# Side-chain swaps in a nanobody against enoyl-CoA hydratase

The target is enoyl-CoA hydratase from Alphaproteobacteria: MANFVRTVLEERPEGKVARVAIDNQRKLNTLNSRVIGELNDTLASLDDDKDIAVLVLTGAGEKSFVGGADISEMVGLDPATARTFITNMHHACRRARFFHAPVIARVNGFSLGAGMELAAACDLVIACKSAQFSMPEVRVGIPSVIDAALLPRILGFNLARDLVLTGRSLSAQEAFDAGLVQRLAEDDALDAEVEKAVDEILEGGRTAMAIQKQLCNDWENNSLRDGIQLGIDAFSRSYESDEPQRMMEKFLNRPR

The starting nanobody, numbered sequentially rather than by an antibody scheme: EVQLVESGGGLVQTGDSLRLSCAASGSDISNAVVAWFRQAPGKQRELVARVISADKTYYADFAKVRFTISRDTAKQTVYLQMSSLRPEDTAVYYCAVLKNGERYWGQGTQVTVSS

A model of the two together, with the target as the first chain:
């Protein structure tokens, strides 16, 4: 009866905070085709709401962020249906990565396989200390694919190879030290750390944030030289609204 | 599921003080993000104060000097101490808790400040 993807919108003076929870707790928040479809539909619908200033993505409960793809479904795939399944999984990661506003992965536990890929596709990863990350696909006879390709860029090539070839776990502390996790919290303080990041994001200009996130994505696919030129163009584009003037005037008039 | 019940509202005069309470049950809120919001007639609900952690508290500009949010973890209760009340503070005050990534609301308590 209950939906697998739950959404709460919170009004703030700076814009809306969207809180999205994947809720398949009995299966450690694993992703079957229905959960993937609901997540895709939810992220697409929320992306149409340009008043959303930040999105927080998490797993319901206390044990798992996302425990991976559903092995019970995957055992029945053939080459054609495998392509469809994994393409829809990639679309969910892509929708997080290209969402118009910053996306925070609130990693509250297991972040395995597709779960690690989904976390890596978010703009910020904030994890509790008990969280664990792994890419264990080879242990069930499939490769780590799609958004696992982000991992060499985040972790370096050799740590990424270690993870996808051994399937071993990476602790939250190791993921923080390696750069996948930007902020690490005690298990009971995870929401406080996420709210600090939300507040910092909300202090930024709405239009500037959208342009900045697009520019961050552009940097990943372009040379240093081209990325600099894209930034010059983005800077010029930011002045097509009056947001820079309004916010600079606010800054200049602040109590000193 | 967290259940929140506000109390302590009422009719007071300009300049008075008032302490709102929010009793929490159904889950431990000791490390939750807790907040007070208010909604005046015909206006949107607005944040009054929020405790993110023991060392980090946010107050809206209108509340920074006059209101204090606090938490008693032994009683599982959130407080809003309001002083120097003004007619502009007239609103329904709502307790809110963020726990395990989910937001919970109370039913609200009316505060009315007369001239």
């Amino acid at each position: 009866m209950a939906n697998f993807v739950r959404t709460v919108l919170e009004e703030r003076p700076e814009g809306k905070v969207a809180r999205v929870a994947i809720d398949n707790q009995r299966k450690l928040n694993t992703l079957n085709s229905r959960v993937i479809g609901e997540l895709n539909d939810t992220l697409a619908s929320l992306d149409d709401d340009k008043d959303i200033a930040v999105l927080v993505l998490t797993g319901a409960g206390e044990k798992s962020f996302v425990g991976g793809a559903d092995i019970s479904e995957m055992v029945g795939l053939d080459p054609a249906t495998a392509r469809t399944f994994i393409t829809n999984m990639h679309h969910a990661c892509r929708r997080a990565r290209f969402f118009h506003a910053p996306v925070i992965a609130r990693v509250n536990g297991f972040s395995l396989g597709a779960g690690m890929e989904l976390a890596a596709a978010c703009d910020l990863v904030i994890a509790c200390k008990s969280a664990q990350f792994s890419m264990p696909e080879v242990r069930v006879g499939i490769p780590s694919v799609i958004d696992a390709a982000l991992l060499p860029r985040i972790l370096g090539f050799n740590l990424a190879r270690d993870l996808v070839l051994t399937g071993r776990s990476l602790s939250a502390q190791e993921a923080f030290d390696a750069g996948l996790v930007q902020r690490l919290a005690e298990d009971d303080a995870l929401d406080a750390e996420v709210e600090k990041a939300v507040d910092e994001i909300l202090e930024g200009g709405r239009t500037a944030m959208a342009i900045q996130k697009q520019l961050c994505n552009d940097w990943e696919n372009n040379s240093l030289r081209d990325g600099i030129q894209l930034g010059i163009d983005a800077f010029s584009r930011s002045y097509e609204s009056d947001e820079p003037q309004r916010m600079m005037e606010k800054f200049l008039n602040r109590p000193r | 599921e967290v259940q929140l019940v506000e109390s302590g509202g009422g009719l007071v005069q300009t300049g008075d003080s008032l302490r709102l309470s929010c009793a929490a049950s159904g889950s431990d809120i000791s490390n939750a993000v807790v907040a007070w919001f208010r909604q005046a007639p015909g206006k949107q609900r607005e944040l009054v104060a929020r405790v993110i952690s023991a060392d980090k508290t946010y107050y809206a500009d209108f509340a920074k000097v006059r209101f204090t949010i606090s938490r008693d973890t032994a009683k599982q209760t959130v407080y809003l101490q309001m002083s120097s009340l003004r007619p502009e503070d007239t609103a329904v005050y709502y307790c809110a808790v963020l726990k395990n990534g989910e937001r919970y609301w109370g039913q609200g308590t009316q505060v009315t400040v007369s001239s």

All structures and outcomes here are computed, not measured, so every statement about binding is a prediction.

## L to H at position 98

Q: What does L to H at position 98, in CDR3, do to the starting design?

A: The modelled interface deteriorates. The binder's L98 lies against target R19, on a strand, and D191 and E195, on a helix. Histidine yields no reliable pose, so its contacts are unknown. Leucine may better suit the nonpolar stems of these charged side chains. The starting design remains the incumbent.

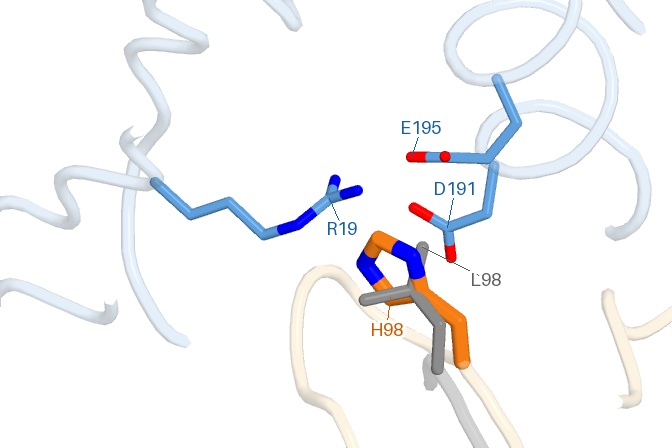
L to H at position 98, with the old side chain gray, the new one orange and target R19, D191 and E195 blue. Dashes in these pictures mark polar contacts in a single prediction; some don't hold up in repeat predictions, and the text doesn't count them.

## G to E at position 101

Q: How does G to E at position 101, also in CDR3, compare?

A: The modelled interface improves, and this mutant becomes the incumbent. Glycine offers only a backbone hydrogen bond to target D191. Glutamate reaches the target's strands, touching V56 and T58 and forming salt bridges with R19 and R106. These gains probably outweigh its closeness to the target's acidic D191 and E195. The binder's N100 also trades a hydrogen bond to target E62 for one to R106.

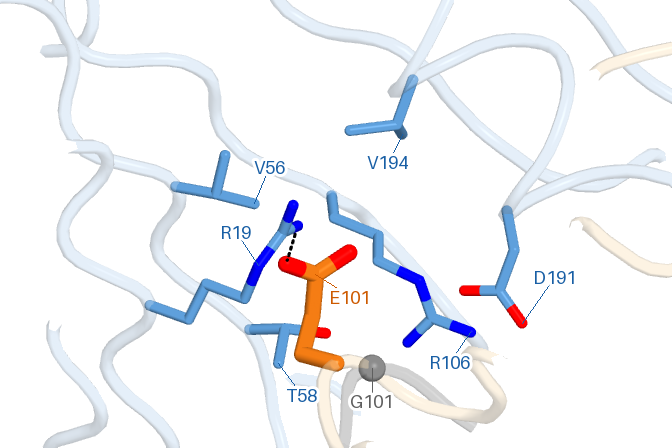
G to E at position 101, with target R19, V56, T58, R106 and D191.

## L to V at position 98

Q: With E101 in the binder, what follows from L to V at position 98?

A: The modelled interface deteriorates sharply. Leucine rests against target R19 and E195, whereas the valine mutant cannot be placed with confidence. Valine is also hydrophobic but is shorter and branches nearer the backbone, suggesting that reach and shape matter. L98 stays.

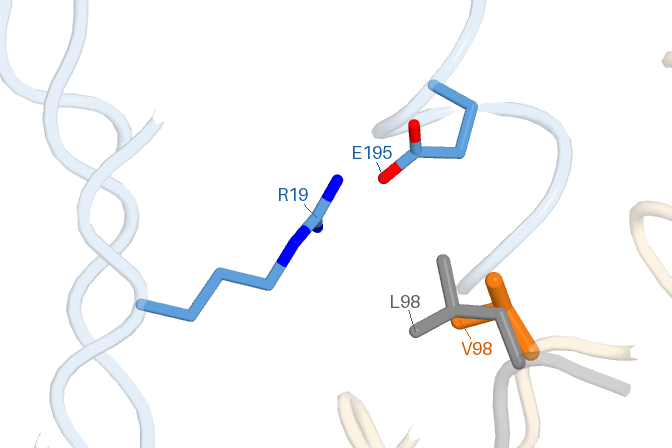
L to V at position 98, with target R19 and E195.

## R to F at position 103

Q: What is the effect of R to F at position 103, in CDR3?

A: This swap improves the modelled interface and is carried forward. Arginine makes a salt bridge with target E10 but sits near the target's positive R12 and R19. Phenylalanine gives up the bridge and lies against V8 and E10 on the target's strand. Relief of repulsion and added nonpolar contact may both contribute.

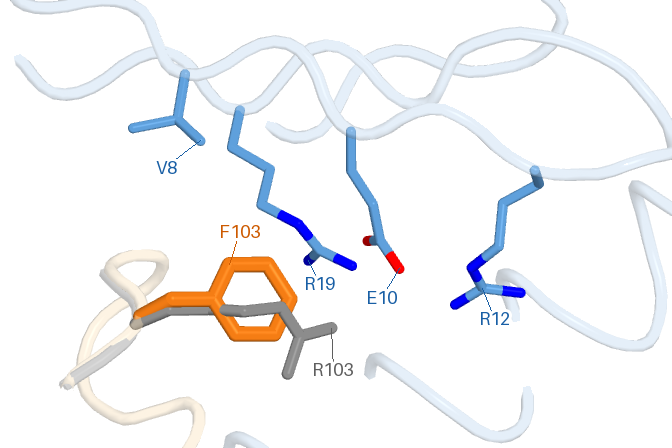
R to F at position 103, with target V8, E10, R12 and R19.

## L to V at position 98, with F103

Q: How does L to V at position 98 fare now that the binder carries F103?

A: Again the modelled interface deteriorates severely. Valine only grazes target D191 and loses leucine's contacts with R19 and E195, which supports the idea that it is too short. The incumbent stands.

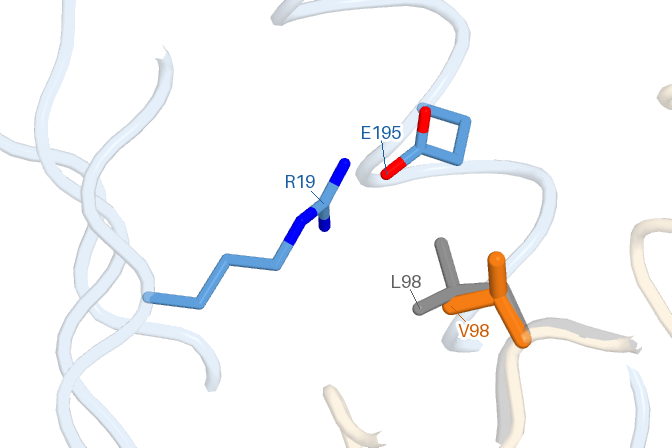
L to V at position 98 in the F103 background, with target R19 and E195.

## V to E at position 33

Q: What happens with V to E at position 33, in CDR1?

A: A large deterioration of the modelled interface follows. The binder's V33 sits against D191, A192 and E195 on the target's helix, and glutamate gives no trustworthy pose. A larger, negative side chain between two acids plausibly brings both crowding and repulsion. V33 is kept.

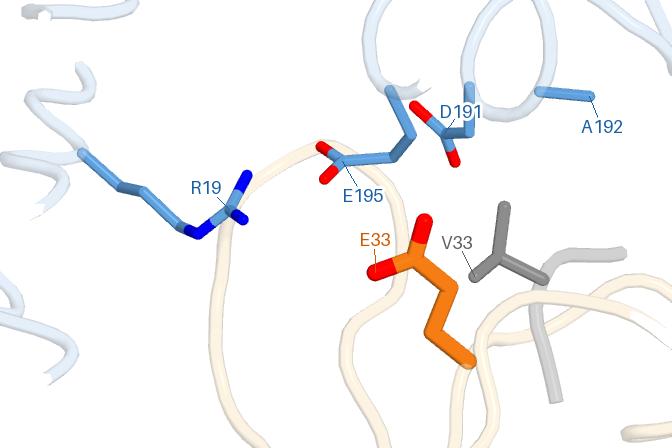
V to E at position 33, with target D191, A192 and E195.

## F to L at position 103

Q: Where does F to L at position 103 leave the design?

A: The modelled interface deteriorates, so the incumbent keeps F103. Phenylalanine touches target V8 and E10, while leucine touches only E10. Both are uncharged, so removing arginine's charge seems to be only part of what this position needs. A broad ring probably covers the strand better.

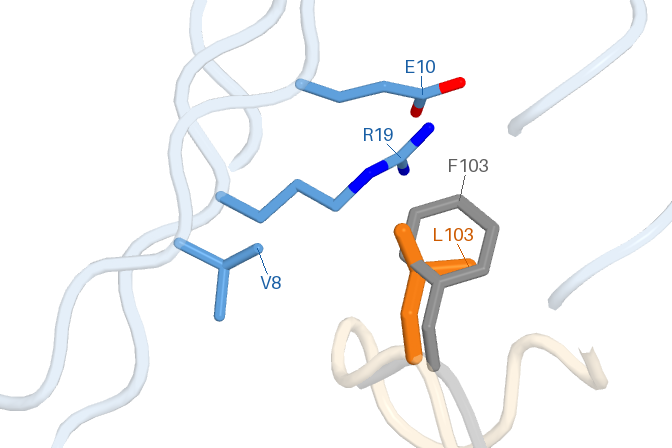
F to L at position 103, with target V8, E10 and R19.

## L to K at position 98

Q: How does the design respond to L to K at position 98?

A: Its modelled interface deteriorates greatly, and the swap is dropped. Leucine's packing against target R19 and E195 gives way to an uncertain pose. Lysine could in principle pair with the target's nearby acids, but it would also bring positive charge toward R19 and replace a branched nonpolar tip.

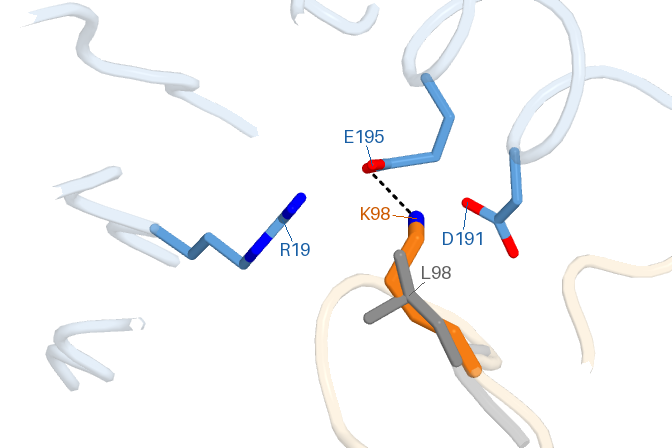
L to K at position 98, with target R19, D191 and E195.

## E to P at position 101

Q: What comes of E to P at position 101?

A: The modelled interface improves greatly, making this mutant the incumbent. Glutamate's salt bridges to target R19 and R106 disappear, as does its charge near D191 and E195. Proline instead nestles against target R19 and A21.

The binder's N100 gives up its hydrogen bond to target R106 and its backbone bond to D191, but now bonds to R19 and leans against R106. Binder K56 also meets target K196. Proline's compact, rigid ring may hold CDR3 in a better-fitting shape.

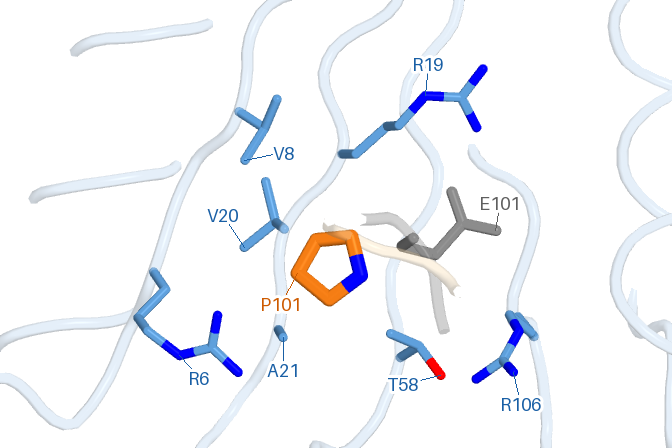
E to P at position 101, with target R19, A21, T58 and R106.

## E to Y at position 102

Q: What does E to Y at position 102, in CDR3, bring?

A: The modelled interface is essentially unchanged. Glutamate forms a salt bridge with target R6, whereas tyrosine lies against R6 and V8. Ring packing apparently compensates for the lost charge pair. The incumbent retains E102.

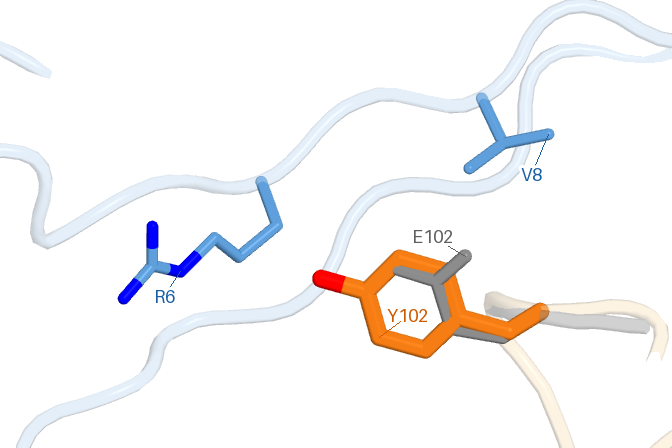
E to Y at position 102, with target R6 and V8.

## P to L at position 101

Q: How does P to L at position 101 turn out?

A: The modelled interface deteriorates markedly, and P101 stays. Leucine keeps contact with target R19 and reaches V56, T58 and R106, but loses A21. The binder's N100 returns to its earlier hydrogen bonds with target R106 and D191, and binder R50 loses its salt bridge to target E195. Touching more residues seems to count for less than the arrangement that proline supports.

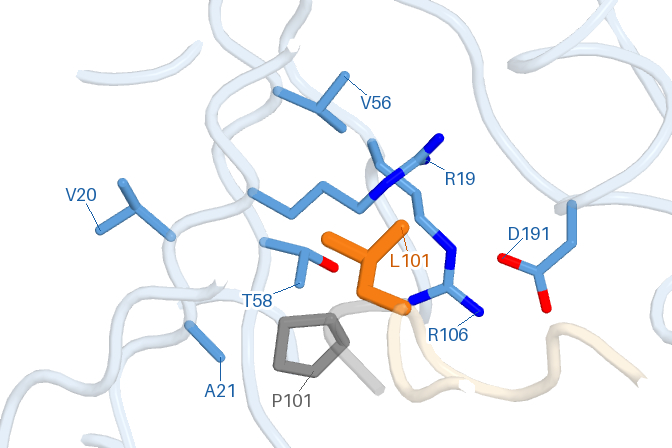
P to L at position 101, with target R19, A21, V56, T58 and R106.

## S to T at position 53

Q: What is the result of S to T at position 53, in CDR2?

A: The modelled interface holds about level. Serine just brushes target K196, and threonine brushes both A192 and K196. An extra methyl group at the edge of the interface probably buries too little to matter. S53 remains.

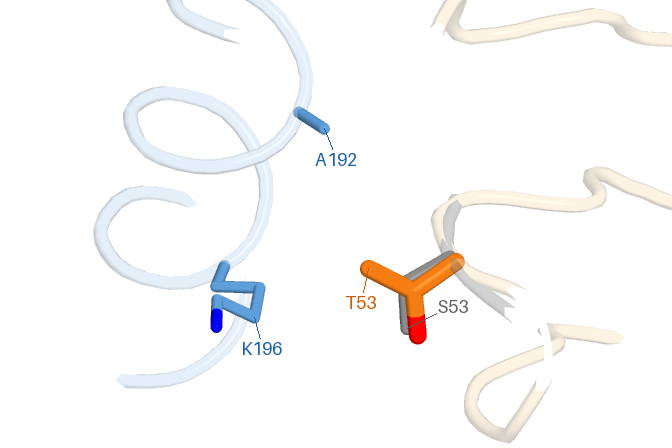
S to T at position 53, with target A192 and K196.

## N to R at position 31

Q: How does N to R at position 31, in CDR1, compare with the incumbent?

A: There is no appreciable change in the modelled interface, and N31 is retained. Asparagine hydrogen-bonds to D188 and touches A189 in a target loop. Arginine keeps both partners, makes a salt bridge with D188 and also reaches target E186. Water may screen the new charge pair enough to cancel any advantage.

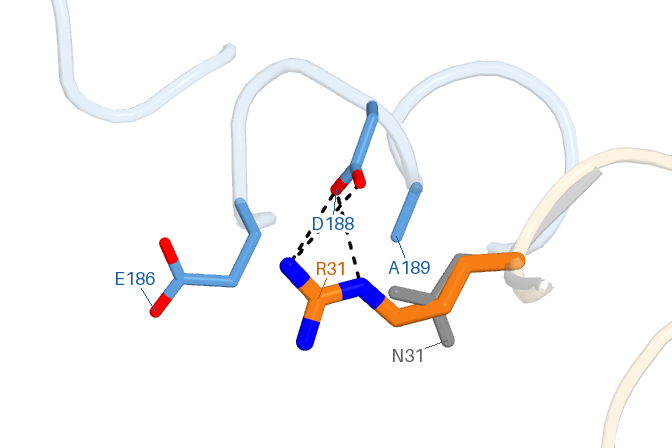
N to R at position 31, with target E186, D188 and A189.

## P to G at position 101

Q: What does P to G at position 101, the starting residue, do in this background?

A: The modelled interface deteriorates steeply. Proline's contacts with target R19 and A21 vanish, leaving glycine's backbone hydrogen bond to D191. The binder's L98 and N100 also lose their contact and hydrogen bond, respectively, with target R19. Flexible glycine, with no side chain, apparently lets the loop slip from that arginine. The incumbent keeps P101.

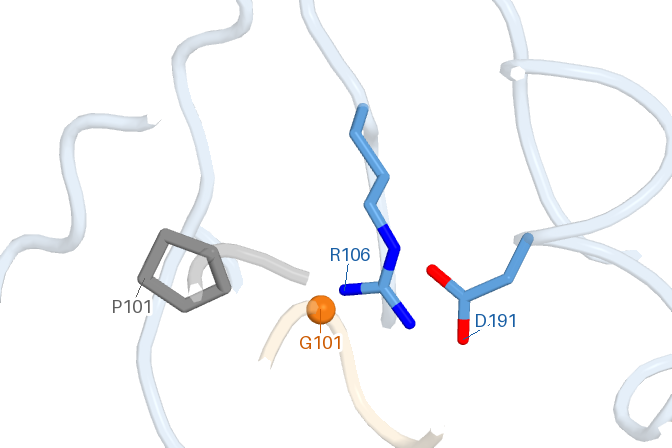
P to G at position 101, with the old binder laid onto the new pose and target R106 and D191 drawn.

## V to F at position 33

Q: What follows from V to F at position 33?

A: The swap makes the modelled interface deteriorate substantially and is discarded. Phenylalanine touches the same target residues as valine, D191, A192 and E195, so its own contacts do not explain the drop. However, binder R50 loses its salt bridge to E195, suggesting that the bulky ring disturbs the fit against the helix.

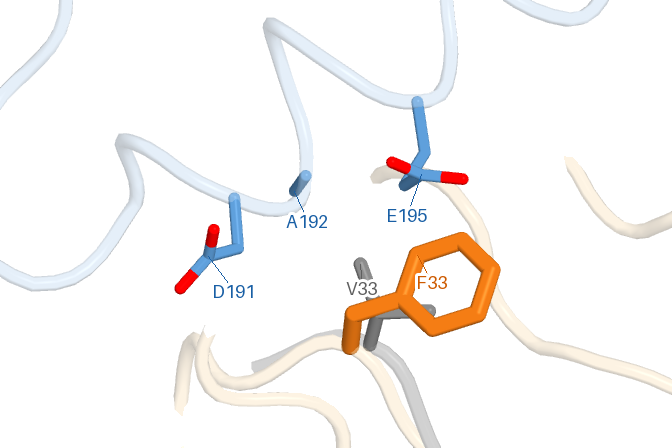
V to F at position 33, with target D191, A192 and E195.

## N to D at position 100

Q: How does N to D at position 100, in CDR3, fare?

A: The modelled interface stays much the same. Asparagine hydrogen-bonds to target R19 and D191 and rests against R106. Aspartate keeps the R106 contact and forms a salt bridge with R19, but puts negative charge beside D191. Attraction and repulsion may roughly cancel. The incumbent keeps N100.

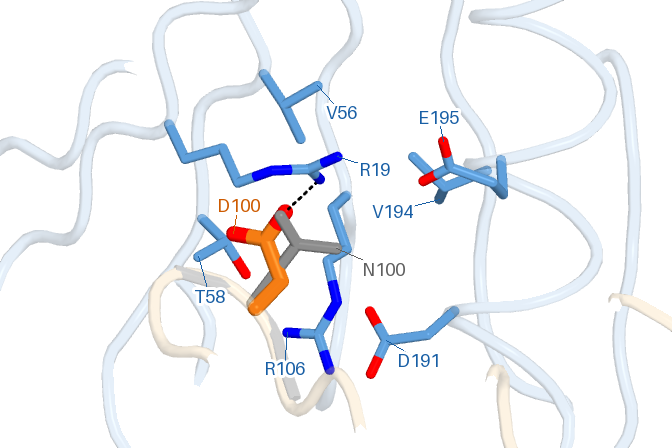
N to D at position 100, with target R19, R106 and D191.

## F to Y at position 103

Q: What is the effect of F to Y at position 103?

A: Little changes in the modelled interface, so F103 stays. In this incumbent, phenylalanine lies against target E10. Tyrosine preserves that contact and adds a hydrogen bond to E10, which may merely replace bonds to water. The shared ring appears to matter more than the hydroxyl.

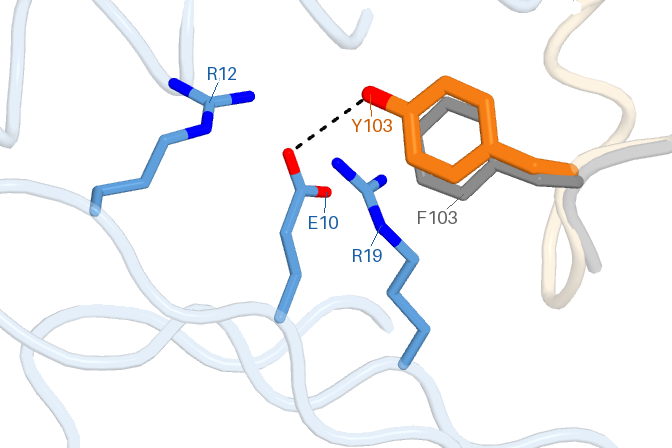
F to Y at position 103, with target E10, R12 and R19.

## The resulting design

The best design overall carries G to P at position 101, reached by way of glutamate, and R to F at position 103. Its modelled interface is confidently predicted and greatly improved over the start.

Its sequence: EVQLVESGGGLVQTGDSLRLSCAASGSDISNAVVAWFRQAPGKQRELVARVISADKTYYADFAKVRFTISRDTAKQTVYLQMSSLRPEDTAVYYCAVLKNPEFYWGQGTQVTVSS

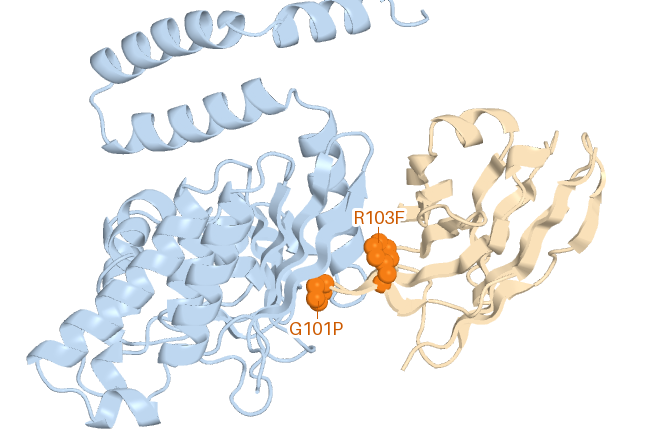
The whole final complex, with the target pale blue, the binder pale orange and the side chains that differ from the start as orange spheres.

## What this target wants from a binder

The predictions favor well-fitting nonpolar side chains at key points on this highly charged surface. CDR3 does best with proline at 101, against target R19 and A21, and leucine at 98, between target R19 and E195. Position 103 prefers an aromatic ring, F or Y, over target E10. In CDR1, the small V33 suits the target's helix at D191, A192 and E195.

In CDR2, binder R50 pairs with target E195 and D199, and binder I52 touches target A192 and K196, though neither is varied here. Binder positions 31, 53, 100 and 102 tolerate the swaps tried, with no clear gain from an added salt bridge or hydrogen bond.

The predictions disfavor H, V or K at binder position 98, acid or bulk at 33, and R or L at 103. At 101, G, E and L all fall well short of proline. Charge pairs look least attractive where a like charge waits beside the intended partner.